A lone histidine at the end of a helix supplied the only aromatic ring in this site on a bacterial HIT domain-containing protein. The rest of the site, along that helix and a neighboring loop and strand, was rich in alanine and glycine.

Target sequence: MNDTIRRFGHPETLVAETDHWVILLRPDQPTLGSLVLAAKSDAEAFSDLPDAAFADLAVATRGIEAMLRAAVGYAKINYLMLMMVDRHVHYHVIPRYEGERAAAGIAVPDRGWPKAPALGEAVSLDPAGIAALVGLLKGHWPAKG

Starting minibinder, 75 residues: MEYVEYLRRIFAGDSDAELAGYLRSFADMPRETIAAVLEHFAKAKGIKDFPDDFVAKSREEARRLLRELLAERRR

This is the structural model for those sequences.
Amino acid sequence: MNDTIRRFGHPETLVAETDHWVILLRPDQPTLGSLVLAAKSDAEAFSDLPDAAFADLAVATRGIEAMLRAAVGYAKINYLMLMMVDRHVHYHVIPRYEGERAAAGIAVPDRGWPKAPALGEAVSLDPAGIAALVGLLKGHWPAKG
Amino acid sequence: MEYVEYLRRIFAGDSDAELAGYLRSFADMPRETIAAVLEHFAKAKGIKDFPDDFVAKSREEARRLLRELLAERRR
């Protein structure tokens, strides 16, 4: 696991993984169910990923969207690729909705709706909140196929 | 209250898929972390009374009771 994956709290934040991607719960939740979709590769630029990682992105994004539709009921979903301090290839995955959503004892308004996600206005989860929301999201991760 | 009644109250609103997810997640958690998660759910639902020996029971009995709850719902 690369340092970006560790900085986003693996293994405690791990929701699911595919052959080339790790799906992590973002510890700071700008919206409920916000994730980090991190490449297993050590690549620091998007085009440096192996071809198989691009193909596997279809699997990862379909799984994420099925899971978050069920758990959150979002209206829109945003994928933001922002390698700076966290240098390895990853997306922030931000479900978007009007108002508030609640699950696993956690409620988060989308304070940026209907504009760009308000990444700085996140609800910060403690370890129990992380474990609770990870557990709920794992229950919504689609069975194989 | 009894530990089984406590779990039934905590998980009453969760789907079978969500219970299965928690059962899977708890397999790899220390009992102190499981207890913290259950307390987190209890606070969210306004449940203020906890079973005696709560932390001590929160690994093996929590997992066993989640399996039993799932089995009951599927009958």
């Amino acid at each position: 696991m690369n340092d970006t994956i560790r900085r986003f709290g693996h293994p405690e934040t791990l929701v699911a993984e595919t052959d080339h991607w790790v799906i992590l719960l973002r510890p700071d939740q700008p919206t409920l169910g916000s994730l980090v979709l991190a490449a297993k590769s050590d690549a620091e630029a998007f085009s440096d990923l192996p071809d198989a990682a691009f193909a596997d992105l279809a699997v990862a994004t379909r799984g994420i969207e099925a899971m978050l539709r069920a758990a959150v009921g979002y209206a829109k979903i945003n994928y933001l690729m922002l390698m700076m301090v966290d240098r390895h290839v990853h997306y922030h995955v931000i479900p978007r909705y009007e108002g508030e959503r609640a699950a696993a004892g956690i409620a988060v308004p989308d304070r940026g709706w209907p504009k760009a996600p308000a990444l700085g206005e996140a609800v910060s989860l403690d370890p129990a909140g992380i474990a609770a929301l990870v557990g709920l999201l794992k229950g919504h991760w689609p069975a194989k196929g | 209250m009894e530990y089984v009644e406590y779990l039934r109250r905590i998980f009453a609103g969760d789907s079978d898929a969500e219970l299965a997810g928690y059962l899977r997640s708890f397999a790899d958690m220390p009992r102190e972390t499981i207890a913290a998660v259950l307390e987190h759910f209890a606070k969210a639902k306004g449940i203020k009374d906890f079973p005696d020996d709560f932390v001590a029971k929160s690994r093996e009995e929590a997992r066993r009771l989640l399996r039993e709850l799932l089995a009951e719902r599927r009958r």

All complexes described here were modeled, so both structures and binding outcomes were predictions rather than measurements.

From the binder's second helix, E18 lay against target L136 and hydrogen-bonded to the histidine, H140. Binder Y22 covered target G135 and L136, and R24 bonded to the backbone of target K138. In the following loop, M29 touched target A131. From the third helix, V37 met target A131 and A132, F41 met A104 and A132, and A44 met G105. Binder H40 touched target I106 and bonded to the backbone of A104. All mutations below were in the binder.

## Candidate 1: position 37

With V to I at position 37, computed binding went down sharply from the start. Valine had rested against target A131 and A132, whereas the isoleucine variant could not be placed reliably. The fit probably left no room for an extra carbon.

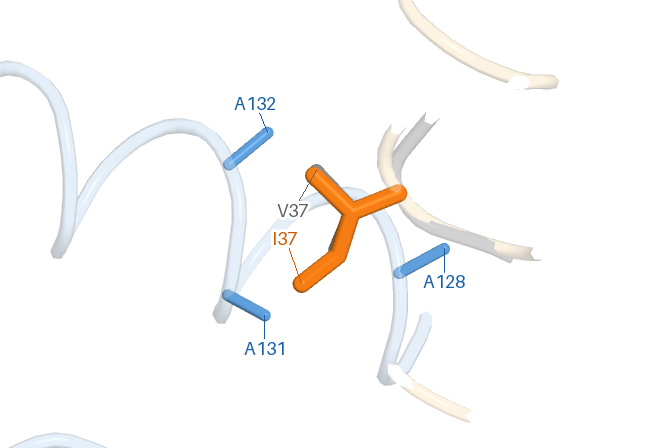
V to I at position 37, overlaid on the earlier pose, with the old side chain gray, the new one orange, and target A128, A131 and A132 blue. The close-ups each come from a single predicted structure, whose polar contacts are dashed; the discussion ignores those that don't recur across predictions.

## Candidate 2: positions 29, 41 and 52

M to D at position 29, F to L at 41 and D to P at 52 together sent computed binding far up, making this the running best. Aspartate gave up methionine's contact with target A131, and leucine kept target A104 while releasing A132. Position 52 had no lasting target contact in either form. The smaller leucine may have eased crowding, but this candidate alone could not assign credit.

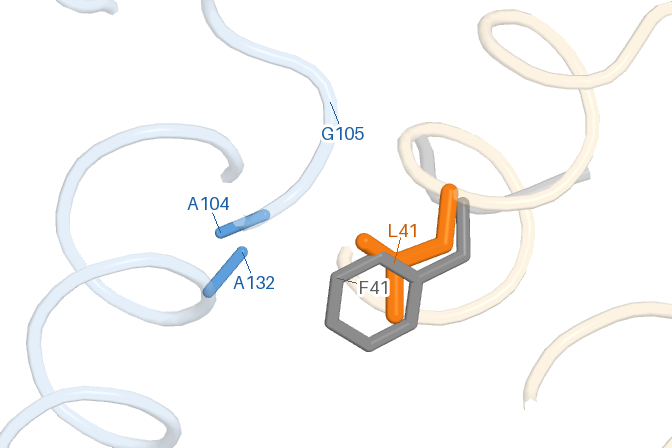
F to L at position 41, beside target A104, G105 and A132.

## Candidate 3: positions 17, 36 and 41

After A to L at positions 17 and 36 and L to F at 41, computed binding went down steeply. The alanines had only grazed target G139 and A128, respectively, and L41 had met A104. With all three enlarged, no dependable arrangement emerged, perhaps because of the added bulk.

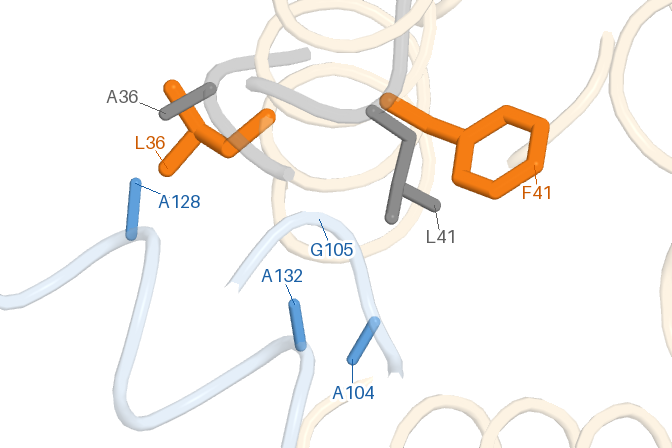
L to F at position 41 and A to L at 36, overlaid on the earlier pose near target A104, A128 and A132.

## Candidate 4: position 41

On its own, L to F at position 41 drove computed binding far down. Phenylalanine kept target A104 and regained A132, while binder Y22 lost its contact with A132. The ring may have kept the second helix from settling closely. This reversal supported leucine as a main source of the gain in candidate 2.

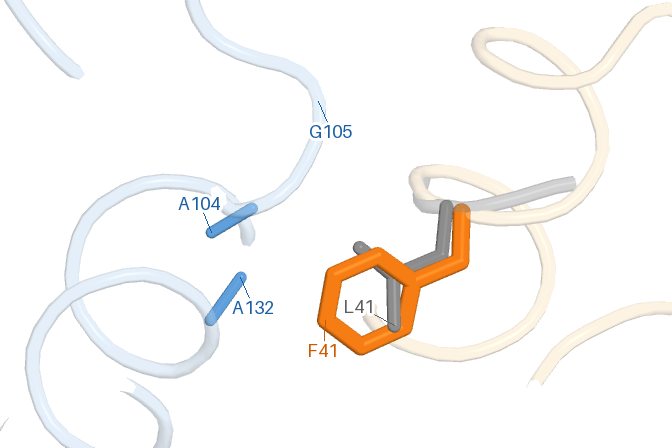
L to F at position 41, with target A104, G105 and A132.

## Candidate 5: positions 17, 18 and 36

This candidate combined A to L at position 17, E to L at 18 and A to L at 36, and computed binding went down heavily. L17 reached target H140, and L36 met A128 and A131. L18 kept target L136 but lost glutamate's hydrogen bond to H140.

Elsewhere, binder R24 switched its backbone partner from target K138 to G139, Y22 gained a bond to the A132 backbone, and H40 left I106. The new contacts apparently did not make up for the lost bond or the shifted fit.

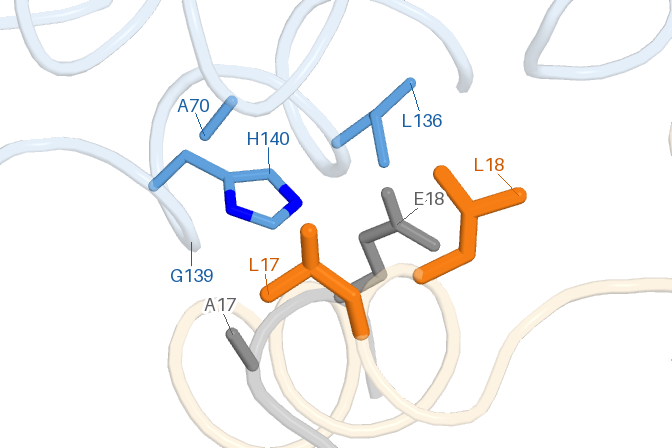
E to L at position 18 and A to L at 17, near target L136, G139 and H140.

## Candidate 6: positions 15, 18 and 21

S to Y at position 15, E to L at 18 and G to N at 21 took computed binding far down. S15 had brushed target H140, E18 had bonded to it, and G21 had skimmed G135, K138 and G139. The new placement was uncertain, and either lost hydrogen bonding or crowding could have been responsible.

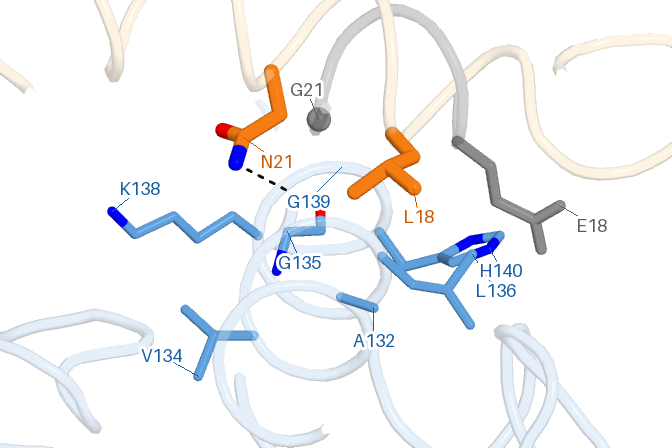
E to L at position 18 and G to N at 21, with target G135, L136, G139 and H140.

## Candidate 7: positions 14, 25 and 41

With D to E at position 14, S to P at 25 and L to A at 41, computed binding went down greatly, leaving no trustworthy complex. D14 had lightly touched target L136, and S25 had bordered V134, G135 and K138. Proline may have distorted the second helix, while alanine may have been too short to replace leucine against target A104.

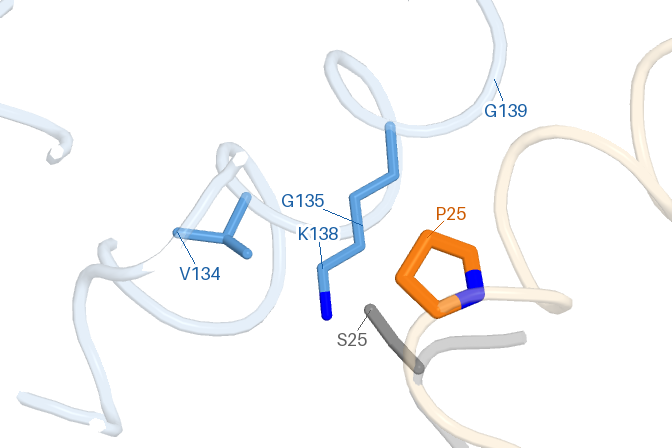
S to P at position 25, overlaid on the earlier pose beside target V134, G135 and K138.

## Candidate 8: positions 18, 44 and 72

E to D at position 18, A to N at 44 and E to Y at 72 brought computed binding steeply down, with no clear docking. The shorter aspartate might not have reached target H140, and asparagine might have crowded G105, where alanine had fitted. E72 had made no persistent target contact.

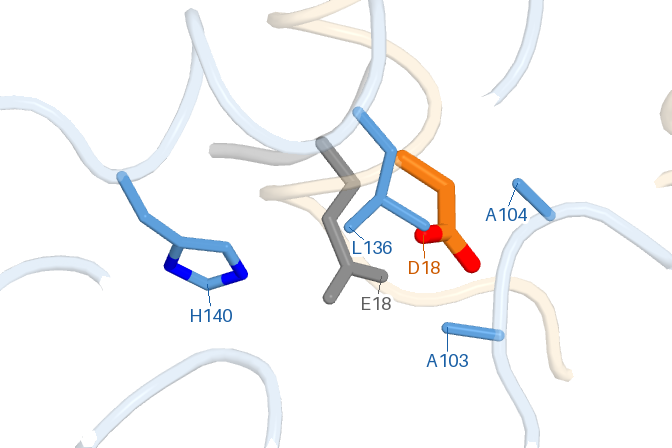
E to D at position 18, overlaid on the earlier pose near target L136 and H140.

## Candidate 9: positions 25, 40 and 41

Following S to L at position 25, H to L at 40 and L to I at 41, computed binding went far down, and the binder's placement became unclear. In the running best, H40 had bonded to the target A104 backbone and touched I106, A128 and G129. Leucine's side chain could not supply that bond, although bulk at 25 or altered branching at 41 may also have mattered.

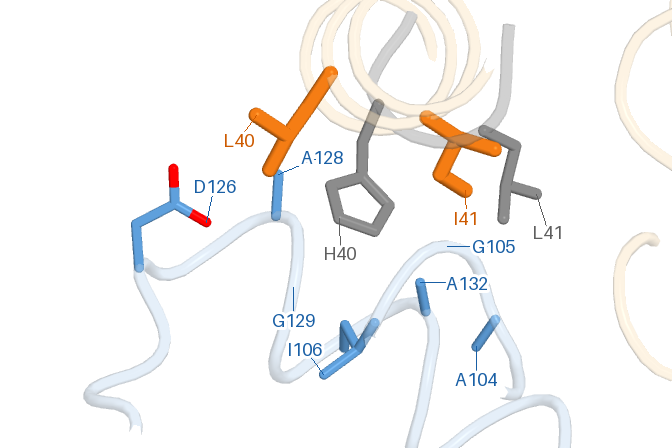
H to L at position 40 and L to I at 41, overlaid on the earlier pose by target A104, I106, A128 and G129.

## Candidate 10: positions 36, 37 and 44

A to Y at position 36, V to Y at 37 and A to H at 44 pushed computed binding sharply down. The original side chains had faced target A128, A131, A132 and G105 at close range. Three rings probably held the helix away from this shallow surface, and no convincing complex resulted.

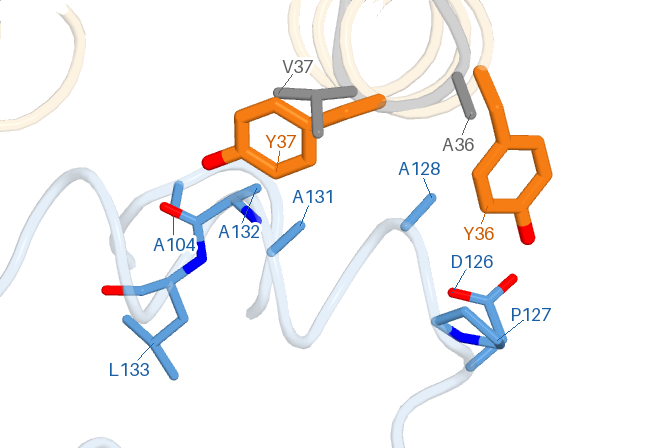
V to Y at position 37 and A to Y at 36, overlaid on the earlier pose against target A128, A131 and A132.

## Candidate 11: positions 14, 17 and 18

When D to T at position 14 joined A to L at 17 and E to M at 18, computed binding went down by a wide margin. The new contacts could not be established. Methionine offered glutamate's reach without its carboxylate for target H140, a plausible cost that could not be separated from the other two mutations.

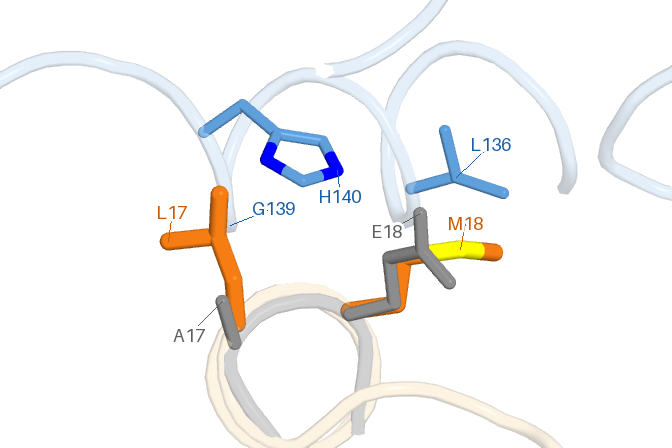
E to M at position 18 and A to L at 17, overlaid on the earlier pose with target L136, G139 and H140.

## Candidate 12: positions 24, 40 and 44

The mutations were R to E at position 24, H to L at 40 and A to H at 44, and computed binding went far down. R24 and H40 had bonded to the target backbone at K138 and A104. Neither replacement side chain could donate a hydrogen bond, which, along with a ring facing target G105, may explain why no reliable fit appeared.

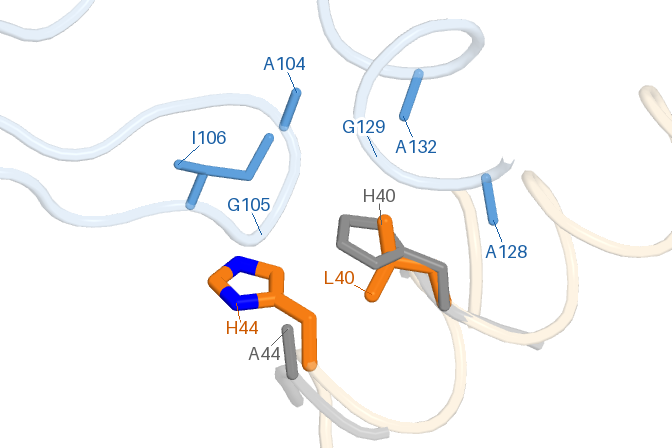
H to L at position 40 and A to H at 44, overlaid on the earlier pose near target A104, G105 and I106.

## Candidate 13: position 29

With D to M at position 29, computed binding went up, and this became the running best, retaining L41 and P52. Aspartate had made no stable contact, whereas the restored methionine lay against target A131, its flexible nonpolar chain presumably suiting alanine's methyl group. Binder H40 lost its contact with target I106, suggesting that this contact was dispensable.

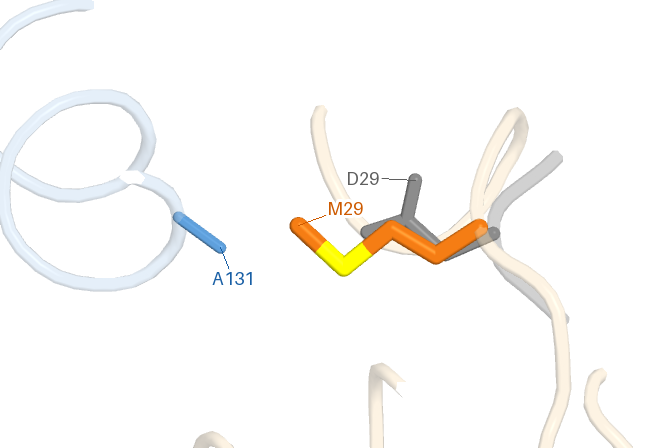
D to M at position 29, beside target A131.

## Candidate 14: position 21

G to S at position 21 left computed binding about level, so the running best kept glycine. Where glycine had made only glancing contact, serine touched target G139 and H140 and bonded to the backbone at L136 and H140. Binder S25 gained a bond to the target G135 backbone, and R24 moved from K138 to G139, but E18 lost its hold on H140. Gains and losses seemed to cancel.

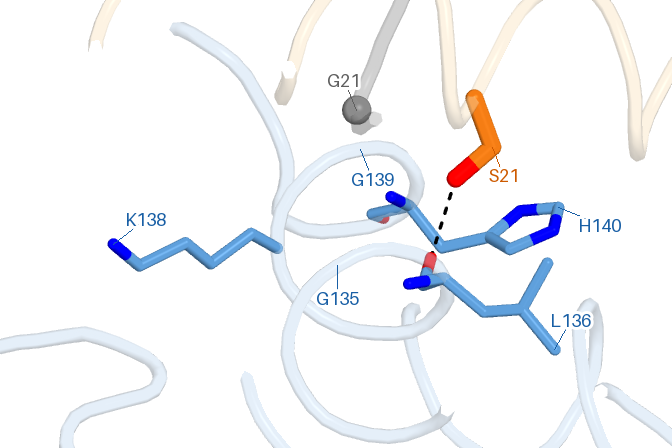
G to S at position 21, among target G135, L136, K138, G139 and H140.

## Candidate 15: position 40

H to A at position 40 sent computed binding down sharply. Removing the ring removed its hydrogen bond to the target A104 backbone, and the binder no longer had a well-defined position. As a single mutation, this pointed to H40 as an anchor, through its bond, its shape or both.

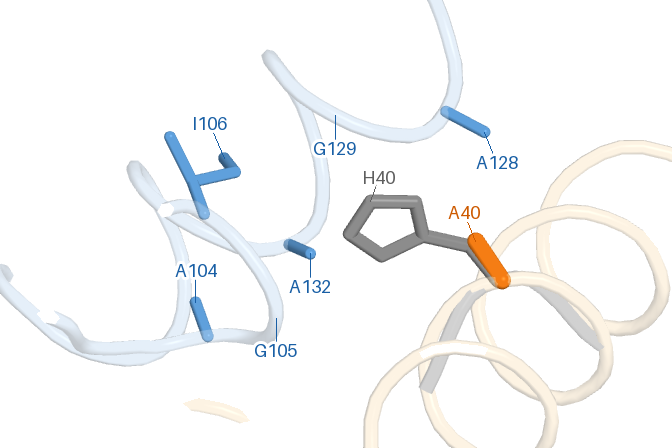
H to A at position 40, overlaid on the earlier pose by target A104, G105 and I106.

## Candidate 16: positions 18, 22 and 40

After E to F at position 18, Y to W at 22 and H to W at 40, computed binding went down steeply, with no credible docking. E18 and H40 had bonded to target H140 and A104, while Y22 had covered A132, G135 and L136 and shared a backbone hydrogen bond with G135. Larger rings probably could not reproduce that geometry.

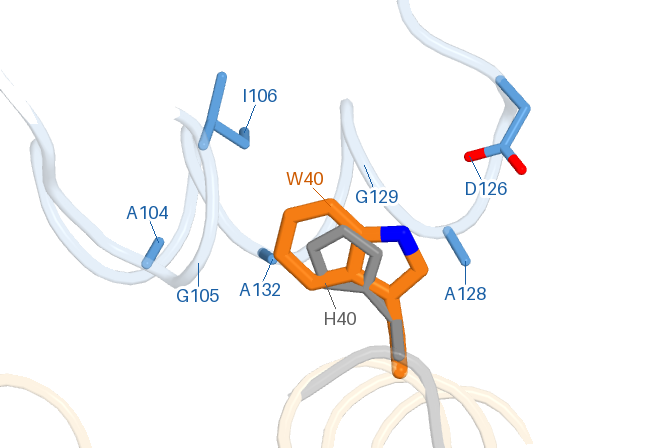
H to W at position 40, with target A104, I106, A128 and G129.

## Candidate 17: position 21

With G to W at position 21, computed binding went far down. Glycine had sat close to target G135, K138 and G139, and the tryptophan variant could not be seated with any certainty. Since serine had been tolerated, the likely problem was size.

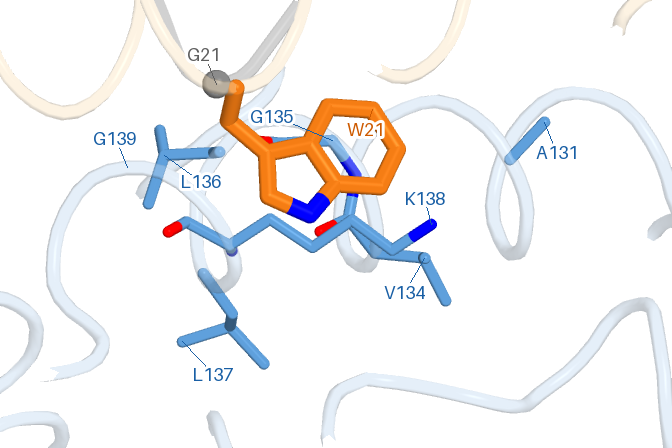
G to W at position 21, overlaid on the earlier pose against target G135, K138 and G139.

## What the predictions favored

The overall best was candidate 13, with computed binding far above the start. It carried F to L at position 41 and D to P at 52, although the proline was never tested alone.

Final sequence: MEYVEYLRRIFAGDSDAELAGYLRSFADMPRETIAAVLEHLAKAKGIKDFPPDFVAKSREEARRLLRELLAERRR

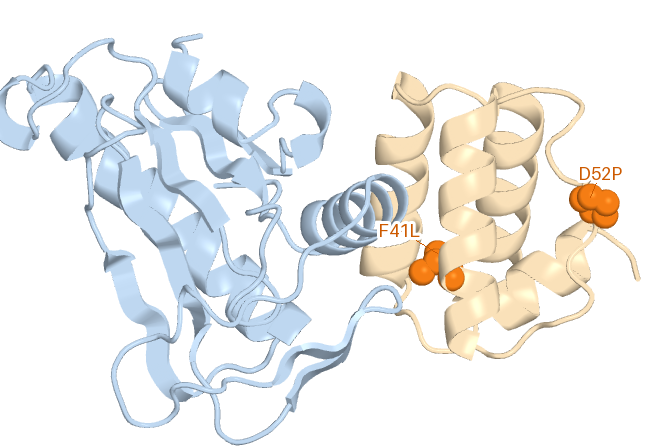
The final complex, with the target pale blue, the binder pale orange and side chains that differ from the start as orange spheres.

The predictions favored modest nonpolar side chains against the target's alanines: leucine at binder position 41 on A104, valine at 37 on A131 and A132, and methionine at 29 on A131. They also favored histidine at 40, bonded to the target backbone at A104. Single mutations supported each of these choices.

Binder E18 against target H140 and L136, Y22 along the target helix, R24 at the K138 backbone and A44 against G105 completed the interface. Every candidate that replaced them fared far worse, though always with other mutations present.

The clearest things to avoid were extra bulk at 37, phenylalanine at 41, a large residue at 21 and loss of the histidine at 40. Additional contacts did not in themselves raise computed binding, and this surface appeared to reward a close fit that preserved its hydrogen bonds.